Q: The target is a YbjN domain-containing protein from Myxococcales: MGQLFDALERYFEDDDWHSERRDETTLEFRVDYGEGREWGCLALAIEDAEQFLFYSVLLERAPEDRRAELGEFVIRANYGLQVGNFELDLDDGEVRFKTSIDVEGTSLDHQLWRNLVDLNLMMMGVYYDGLMAVIGGDKTAAEAIAAIESRETSDA

The starting minibinder is: RLSRSEGSPIRVPVIFLLQDDRGRYRPDPHPIVFRTTSEEEAERIIAEVRASVTDPRVSIDVMRIL

Computed backbone of the complex, before any changes:
Amino acid sequence: MGQLFDALERYFEDDDWHSERRDETTLEFRVDYGEGREWGCLALAIEDAEQFLFYSVLLERAPEDRRAELGEFVIRANYGLQVGNFELDLDDGEVRFKTSIDVEGTSLDHQLWRNLVDLNLMMMGVYYDGLMAVIGGDKTAAEAIAAIESRETSDA
Amino acid sequence: RLSRSEGSPIRVPVIFLLQDDRGRYRPDPHPIVFRTTSEEEAERIIAEVRASVTDPRVSIDVMRIL
């Protein structure tokens, strides 16, 4: 196991995450964000590239006939995000949010680890209900984005 | 899944959404995460954070990680 992976394991242990080793590069765990919002997380150390990647991954894959609409949702959500992005695999319907950093020639301190992880979780949290509404066919991409960006839909 | 054990941290993430020139609320990339070991304190933090936002151009999401 590499030096970067050892640092990653130490961070998640020190921050009280209940993670499990998936392989020599990857930790995985599950997040319960309350009110039925639950998803999987992957934290990867790519030693040769000196890179960290963190993913929040929806537990449900988008049905084939919803992937185009979800693609529009993801494009709308992503535009203007300053850190991280949603990704959709059109071949299998997986949806995830990615934060990543190249640490070549340096290292991450504890706060930078926390920033990469916490911001990722919060972005998934902001968009979660919209993603699920589009996947379930309850809203178009535009309707789901408008509900989030108006902040008035939850009050009606 | 097992309940959170007594003494384990509760995470209370807060993210601001800022209204842009077109009236759309967009997430601010500067999240704040409060930590506590008390469910009563977590509820007070959530209530206090919600009450602190009075500018109509600012909205928040306040959540709990269980």

A: All structures and outcomes here are model predictions, untested by experiment.

Q: What's the likely effect of Asp28Leu/Arg35Gln/Leu66Ala on the binder? Loop residue Asp28 has no steady contact, Arg35 salt-bridges target Asp15 near target Arg114, and Leu66 packs and pairs backbones with target Asp32.

A: Likely a large loss in binding. No reliable pose emerges, so the contacts cannot explain it. The starting design stays.

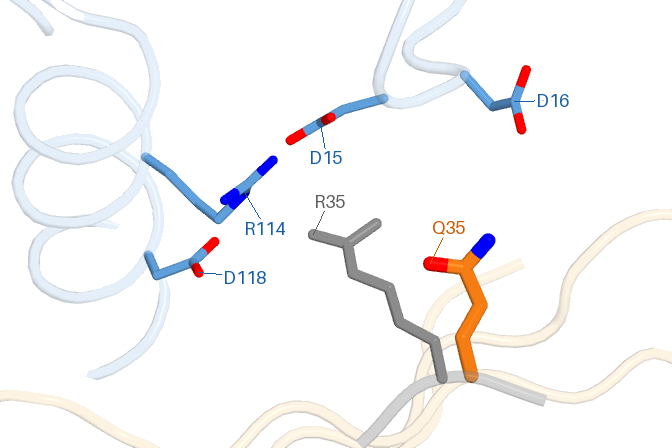
Arg35Gln near target Asp15, Asp16, Arg114 and Asp118, with the old side chain gray, the new one orange and target residues blue. Here and below, any dashes link polar atoms that lie close in one sampled model; the text goes by what most predictions agree on, which may be fewer bonds.

Q: Would ordering Pro29Lys/Asp61Ser/Leu66Glu give me a better binder? Pro29 rests on target Gln82, Asp61 salt-bridges target Arg151, and Leu66 lies against target Asp32.

A: No, a much worse one is predicted, again without a dependable pose. Placing glutamate beside an acidic target residue may contribute, but no change is isolated.

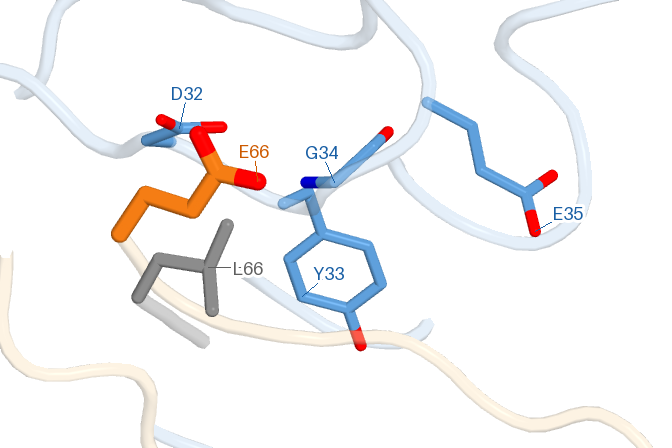
Leu66Glu, overlaid on the earlier pose, near target Asp32 and Glu35.

Q: If Gly7Asp/Ile15Gly/Arg35Gln were adopted, would it be worth keeping? Gly7 has no steady contact, Ile15 packs against target Met122, Met123 and Val126, and Arg35 pairs with target Asp15.

A: Yes, predicted binding improves, making this the best design so far. Asp7 and Gly15 have no lasting contacts, while Gln35 hydrogen-bonds to target Asp15's backbone. The pose shifts, bringing binder Arg11 to target Asp118 and binder Arg22 to target Tyr79. Removing a positive charge near target Arg114 may help, though the first candidate also carried Gln35.

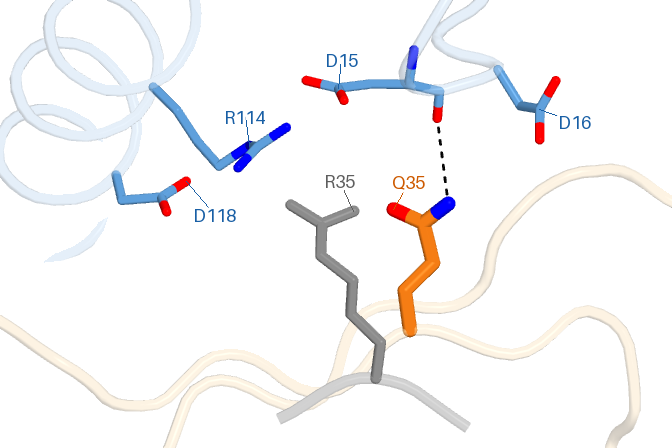
Arg35Gln near target Asp15, Asp16, Arg114 and Asp118.

Q: Building on that, what's the likely effect of Arg24Tyr/Pro29Glu/Ile65Ala? Arg24 bonds to target Glu149 and Arg76's backbone, Pro29 touches target Leu119, and Ile65 packs on target Trp17 and Phe29.

A: Likely a large loss in binding, with no credible pose. Giving up a salt bridge and two nonpolar contacts together is a plausible cause.

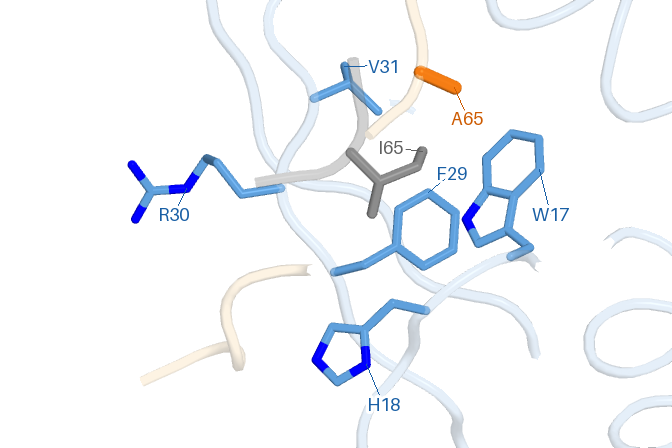
Ile65Ala, overlaid on the earlier pose, near target Trp17, Phe29 and Val31.

Q: Would Arg1Leu/Pro31Ile/Leu66Phe give me a better binder? Arg1 has no steady contact, Pro31 sits on target Asp118 and Met122, and Leu66 pairs backbones with target Arg30 and packs around it.

A: No, an equivalent one is predicted, so it is not kept. In a shifted pose, Leu1 grazes target Arg30 and Glu38, Ile31 adds target Leu119, and Phe66 only brushes target Asp32. Gains and losses may cancel.

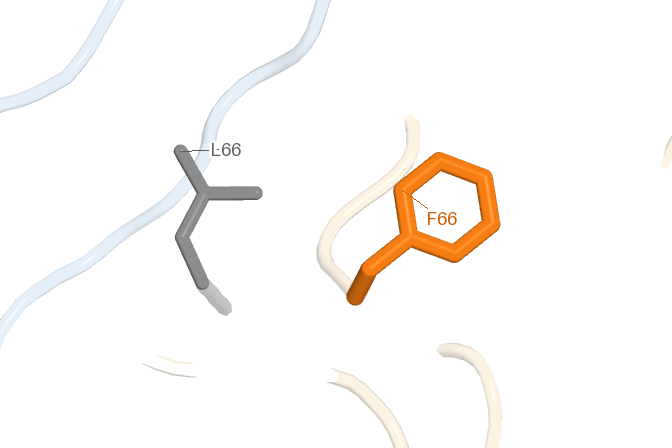
Leu66Phe, with the old binder overlaid on the new pose and no target residue close enough to draw.

Q: Would Leu2Ser/Leu17Phe/Gln35Arg be worth keeping? Leu2 has no steady contact, Leu17 leans on target Arg151, and Gln35 bonds to target Asp15's backbone.

A: No, predicted binding declines. Ser2 stays free, Phe17 adds target Val126, and Arg35 salt-bridges target Asp15 and Asp16. However, the pose moves, and binder Arg11 and Arg22 lose target Asp118 and Tyr79, which may outweigh the additions.

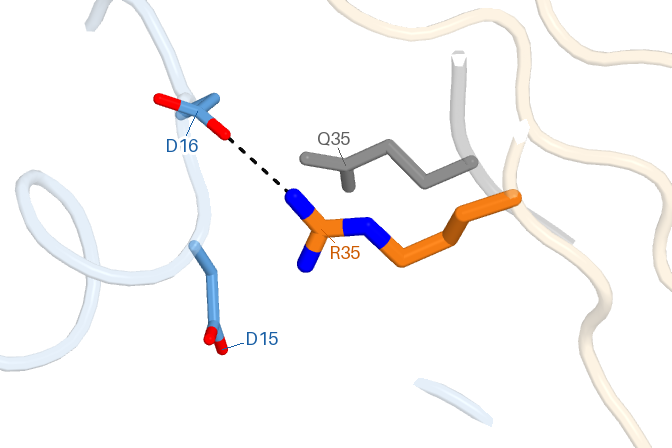
Gln35Arg near target Asp15 and Asp16.

Q: What's the likely effect of Tyr25Phe/Arg26Phe/Leu66Val? Tyr25 pairs backbones with target Glu149 and packs on target Arg151. Arg26 salt-bridges that glutamate and hydrogen-bonds to target Tyr127 and the backbones of Ala77 and Tyr79. Leu66 lies along target Arg30 to Asp32.

A: Likely a large loss in binding. Val66 keeps most contacts, but Phe25 loses the backbone pairing and Phe26 holds nothing steadily. Phenylalanine cannot supply arginine's charge or hydrogen bonds, which probably matters most.

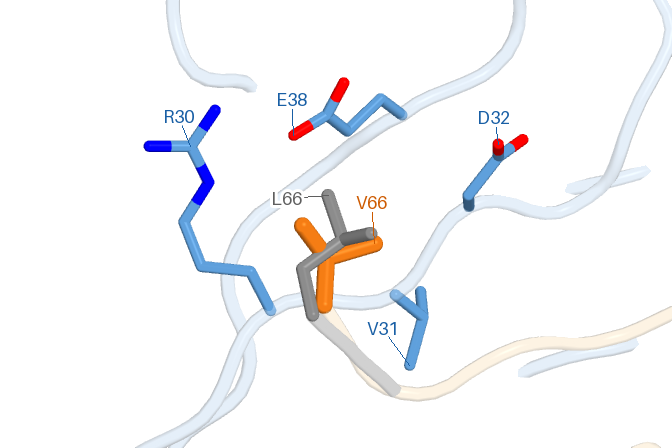
Leu66Val near target Arg30, Val31, Asp32 and Glu38.

Q: Would Tyr25Phe/Asp28Ser/Gln35Arg give me a better binder? Tyr25 lies against target Glu149 and Arg151, Asp28 grazes target Met122, and Gln35 bonds to target Asp15.

A: No, a much worse one is predicted. Phe25 keeps tyrosine's contacts, Ser28 brushes target Met123, and Arg35 pairs with target Asp15 but sits near target Arg114. Both returns to Arg35 shift the pose and lose the same Arg11 and Arg22 contacts on the binder, making it a suspect.

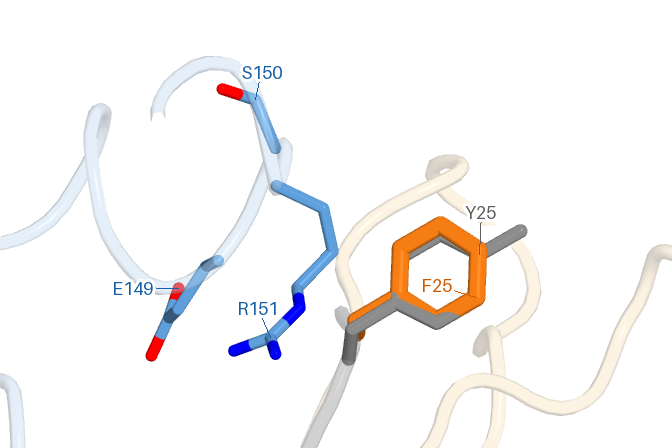
Tyr25Phe near target Glu149, Ser150 and Arg151.

Q: Would Arg11Lys/Val62Lys/Ile65Pro be worth adopting? Arg11 salt-bridges target Asp118, Val62 skims target Asp32 to Gly34, and both Arg11 and Ile65 pack on target Trp17.

A: No, predicted binding declines sharply. The pose shifts, Lys11 loses the salt bridge, and Lys62 gains nothing. Pro65 keeps target Trp17 but loses Phe29. Proline lacks a backbone NH and may distort this strand.

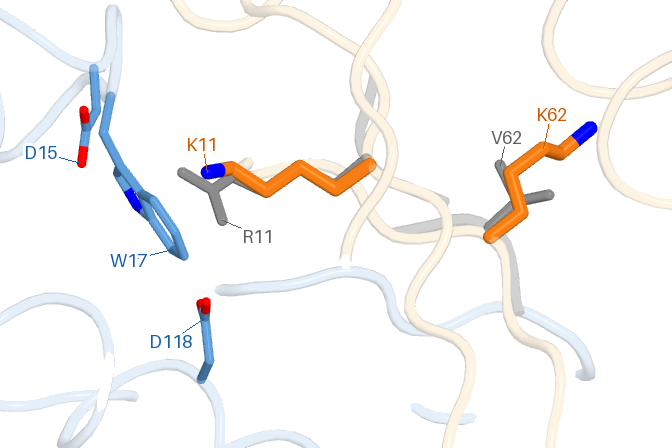
Arg11Lys and Val62Lys, with target Asp15, Trp17 and Asp118.

Q: What's the likely effect of Pro31Arg/Asp61Trp/Ile65Trp? Pro31 rests on target Asp118 and Met122, Asp61 touches target Tyr33 and salt-bridges Arg37, and Ile65 meets target Trp17 and Phe29.

A: Likely a loss in binding. Arg31 adds a hydrogen bond to target Asn115, Trp61 trades its salt bridge for target Met122, Gly125 and Val126, and Trp65 packs on target Trp17 and Tyr33. The added bulk may force the accompanying shift in pose.

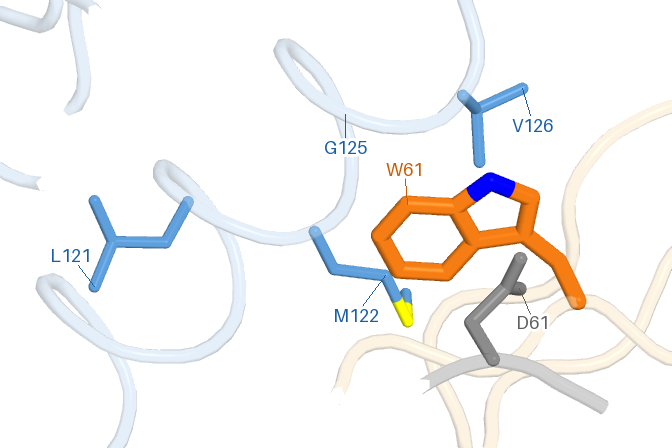
Asp61Trp near target Met122, Gly125 and Val126, with the old binder overlaid on the new pose.

Q: Would Leu18Arg/Pro56Glu/Leu66Ala give me a better binder? Leu18 has no steady contact, Pro56 grazes target Arg151, and Leu66 packs on target Arg30, Val31, Asp32 and Glu38.

A: Yes, a better one is predicted, and it becomes the best design so far. Arg18 and Glu56 have no lasting target contacts, and Ala66 keeps only target Arg30, including the backbone bond. Binder Arg11 trades target Asp118 for Asp15's backbone. These contacts do not clearly explain the gain.

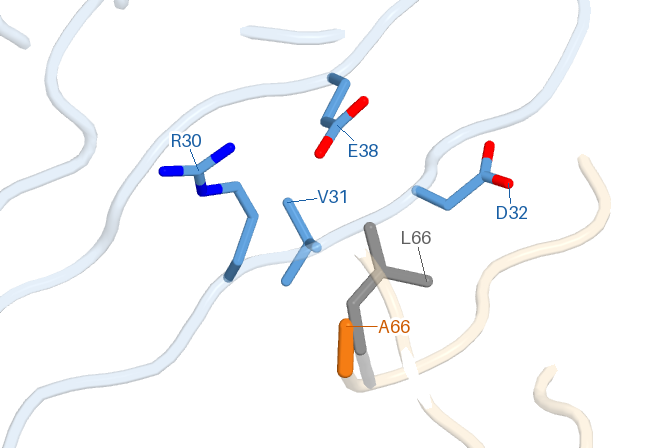
Leu66Ala near target Arg30, Val31, Asp32 and Glu38.

Q: On that design, would Arg24His/Asp28Thr/Pro31Phe be worth keeping? Arg24 bonds to target Arg76 and Glu149, Asp28 grazes target Met122, and Pro31 packs on target Asp118 and Met122.

A: No, predicted binding declines sharply. His24 still touches target Glu149 but loses both polar links, Thr28 makes only glancing contacts, and Phe31 spreads along the target helix from Arg114 to Met122. The pose shifts, and the wider packing apparently cannot compensate.

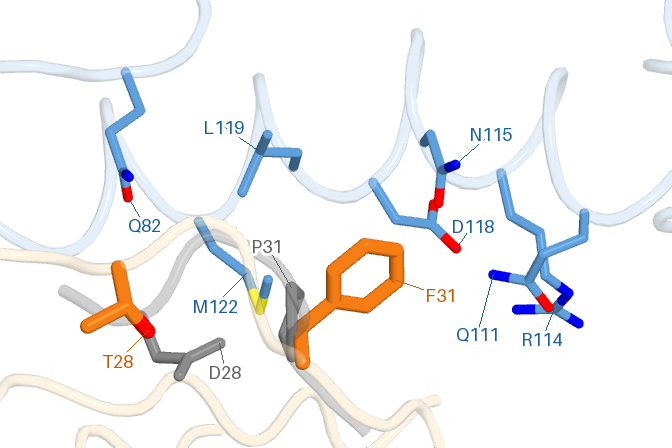
Pro31Phe and Asp28Thr near target Gln82, Arg114, Asp118, Leu119 and Met122.

Q: What's the likely effect of Arg22Tyr/Pro31Val/Asp61Trp? Arg22 brushes target Tyr79, Pro31 sits on target Asp118 and Met122, and Asp61 contacts target Tyr33 and Arg37.

A: Likely a large loss in binding. Tyr22 holds nothing, Val31 adds target Leu119, and Trp61 swaps its salt bridge for target Met122 and Val126. As the pose moves, binder Arg26 loses target Tyr127. Both Trp61 candidates fare worse, suggesting that bulk fits poorly there.

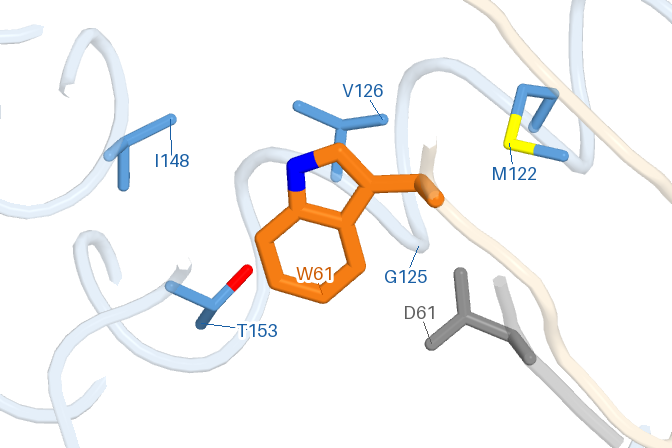
Asp61Trp near target Met122, Gly125 and Val126, with the old binder overlaid on the new pose.

Q: Would Leu2Phe/Arg11Leu/Pro13Phe give me a better binder? Leu2 has no steady contact, Arg11 bonds to target Asp15's backbone and packs on Trp17, and Pro13 touches target Tyr33.

A: No, an equivalent one is predicted, so it is set aside. Phe2 reaches target Arg30, Leu11 keeps only target Trp17, and Phe13 packs on target Asp118, Leu121 and Met122. New packing may offset the lost hydrogen bond and binder Asp61's lost salt bridge.

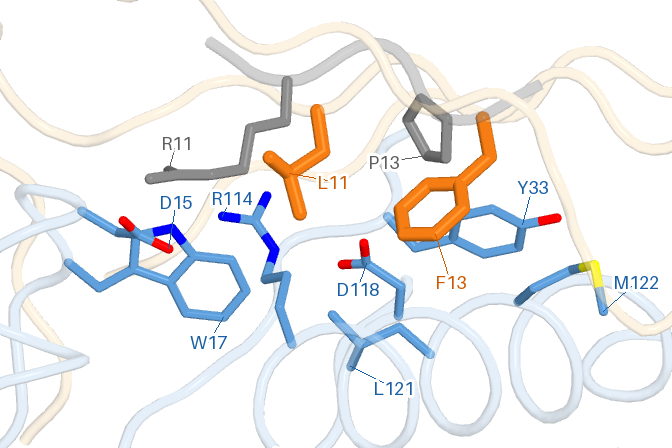
Arg11Leu and Pro13Phe near target Asp15, Trp17, Asp118, Leu121 and Met122.

Q: Would Arg11Tyr/Arg26Gln/Asp61Ser be worth adopting? Arg11 contacts target Asp15 and Trp17, Arg26 bonds to target Ala77, Tyr79, Tyr127 and Glu149, and Asp61 salt-bridges target Arg37.

A: No, predicted binding declines sharply. In a shifted pose, Tyr11 hydrogen-bonds to target Asp118, Gln26 only skims target Gly80 and Leu81, and Ser61 loses the salt bridge. Shorter, uncharged glutamine probably cannot sustain Arg26's network.

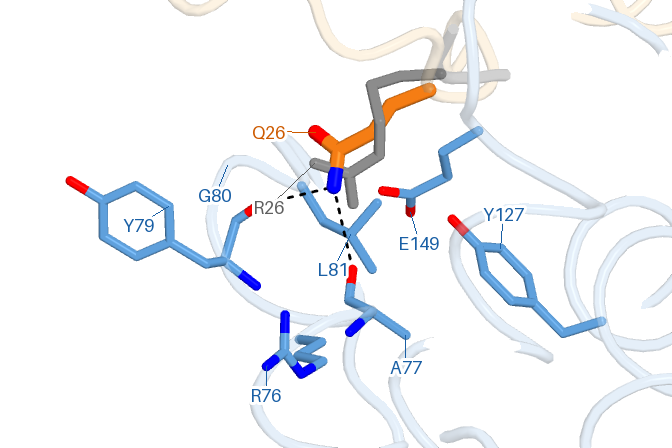
Arg26Gln near target Ala77, Tyr79, Tyr127 and Glu149.

Q: What's the likely effect of Glu6Ser/Pro13Phe/Ser38Asp? Loop residues Glu6 and Ser38 have no steady contacts, and Pro13 touches target Tyr33.

A: Likely a gain in binding, giving a new best design so far. Ser6 and Asp38 stay free, while Phe13 again packs on target Asp118, Leu121 and Met122. The pose shifts, and binder Arg11 adds a bond to target Asp16's backbone. The ring plausibly suits this largely nonpolar helix surface, perhaps paying off now because Arg11 remains.

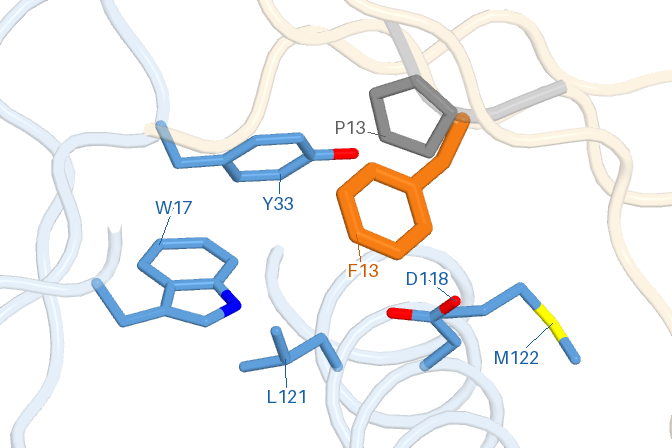
Pro13Phe near target Tyr33, Asp118, Leu121 and Met122.

Q: Would adding Arg1Phe/Leu17Val/Ile65Phe give me a better binder? Arg1 has no steady contact, Leu17 grazes target Val126, Ile148 and Arg151, and Ile65 packs among target Val31, Tyr33, Trp39 and Leu121.

A: No, a much worse one is predicted. Phe1 stays free, Val17 packs on target Arg151, and Phe65 keeps isoleucine's partners. Binder Phe13 loses target Met122 and binder Arg26 loses target Tyr127. Crowding by Phe65 is possible, but the contacts leave the size of the loss unexplained.

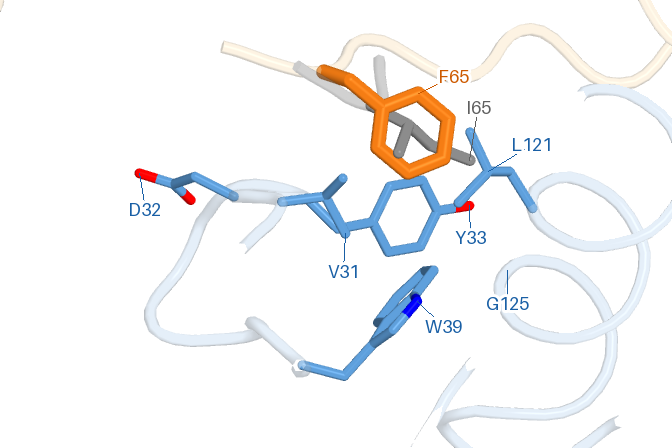
Ile65Phe near target Val31, Tyr33, Trp39 and Leu121.

Q: Which design is best overall?

A: The one combining Gly7Asp/Ile15Gly/Arg35Gln, Leu18Arg/Pro56Glu/Leu66Ala and Glu6Ser/Pro13Phe/Ser38Asp. It is predicted to bind far better than the start, with a confidently modelled interface: RLSRSSDSPIRVFVGFLRQDDRGRYRPDPHPIVFQTTDEEEAERIIAEVRASVTDERVSIDVMRIA

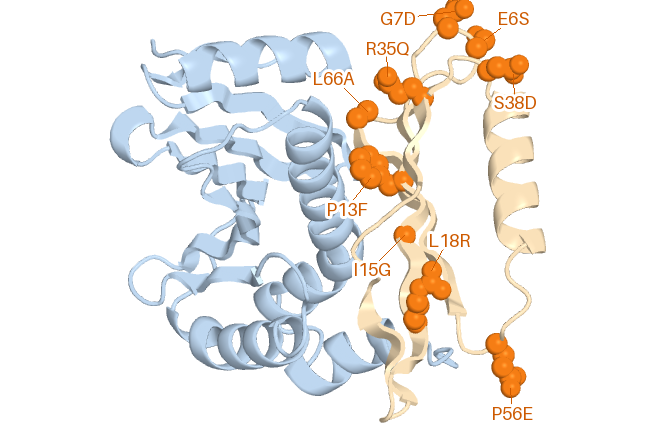
The final complex, with the target pale blue, the binder pale orange and side chains differing from the start as orange spheres.

Q: What does this target want from a binder?

A: The predictions favor polar anchors around a nonpolar center. Binder Arg26 supplies charge and hydrogen bonds to target Glu149, Tyr127, Ala77 and Tyr79, while binder Tyr25 pairs backbones with that glutamate. Binder Arg11 and neutral Gln35 hydrogen-bond around target Asp15 and Asp16, and binder Asp61 offers a small acid to target Arg151.

In the center, they favor an aromatic ring at binder position 13 against target Leu121 and Met122, compact prolines at 27, 29 and 31 along the same helix, and aliphatic Met63 and Ile65 beside target Tyr33. Alanine suffices at binder position 66, which bonds through its backbone.

They disfavor replacing binder Arg24, Arg26 or Ile65, restoring Arg35, and putting tryptophan at 61, although each was tried only alongside other changes. Wider packing often fails to improve predicted binding when polar anchors are lost.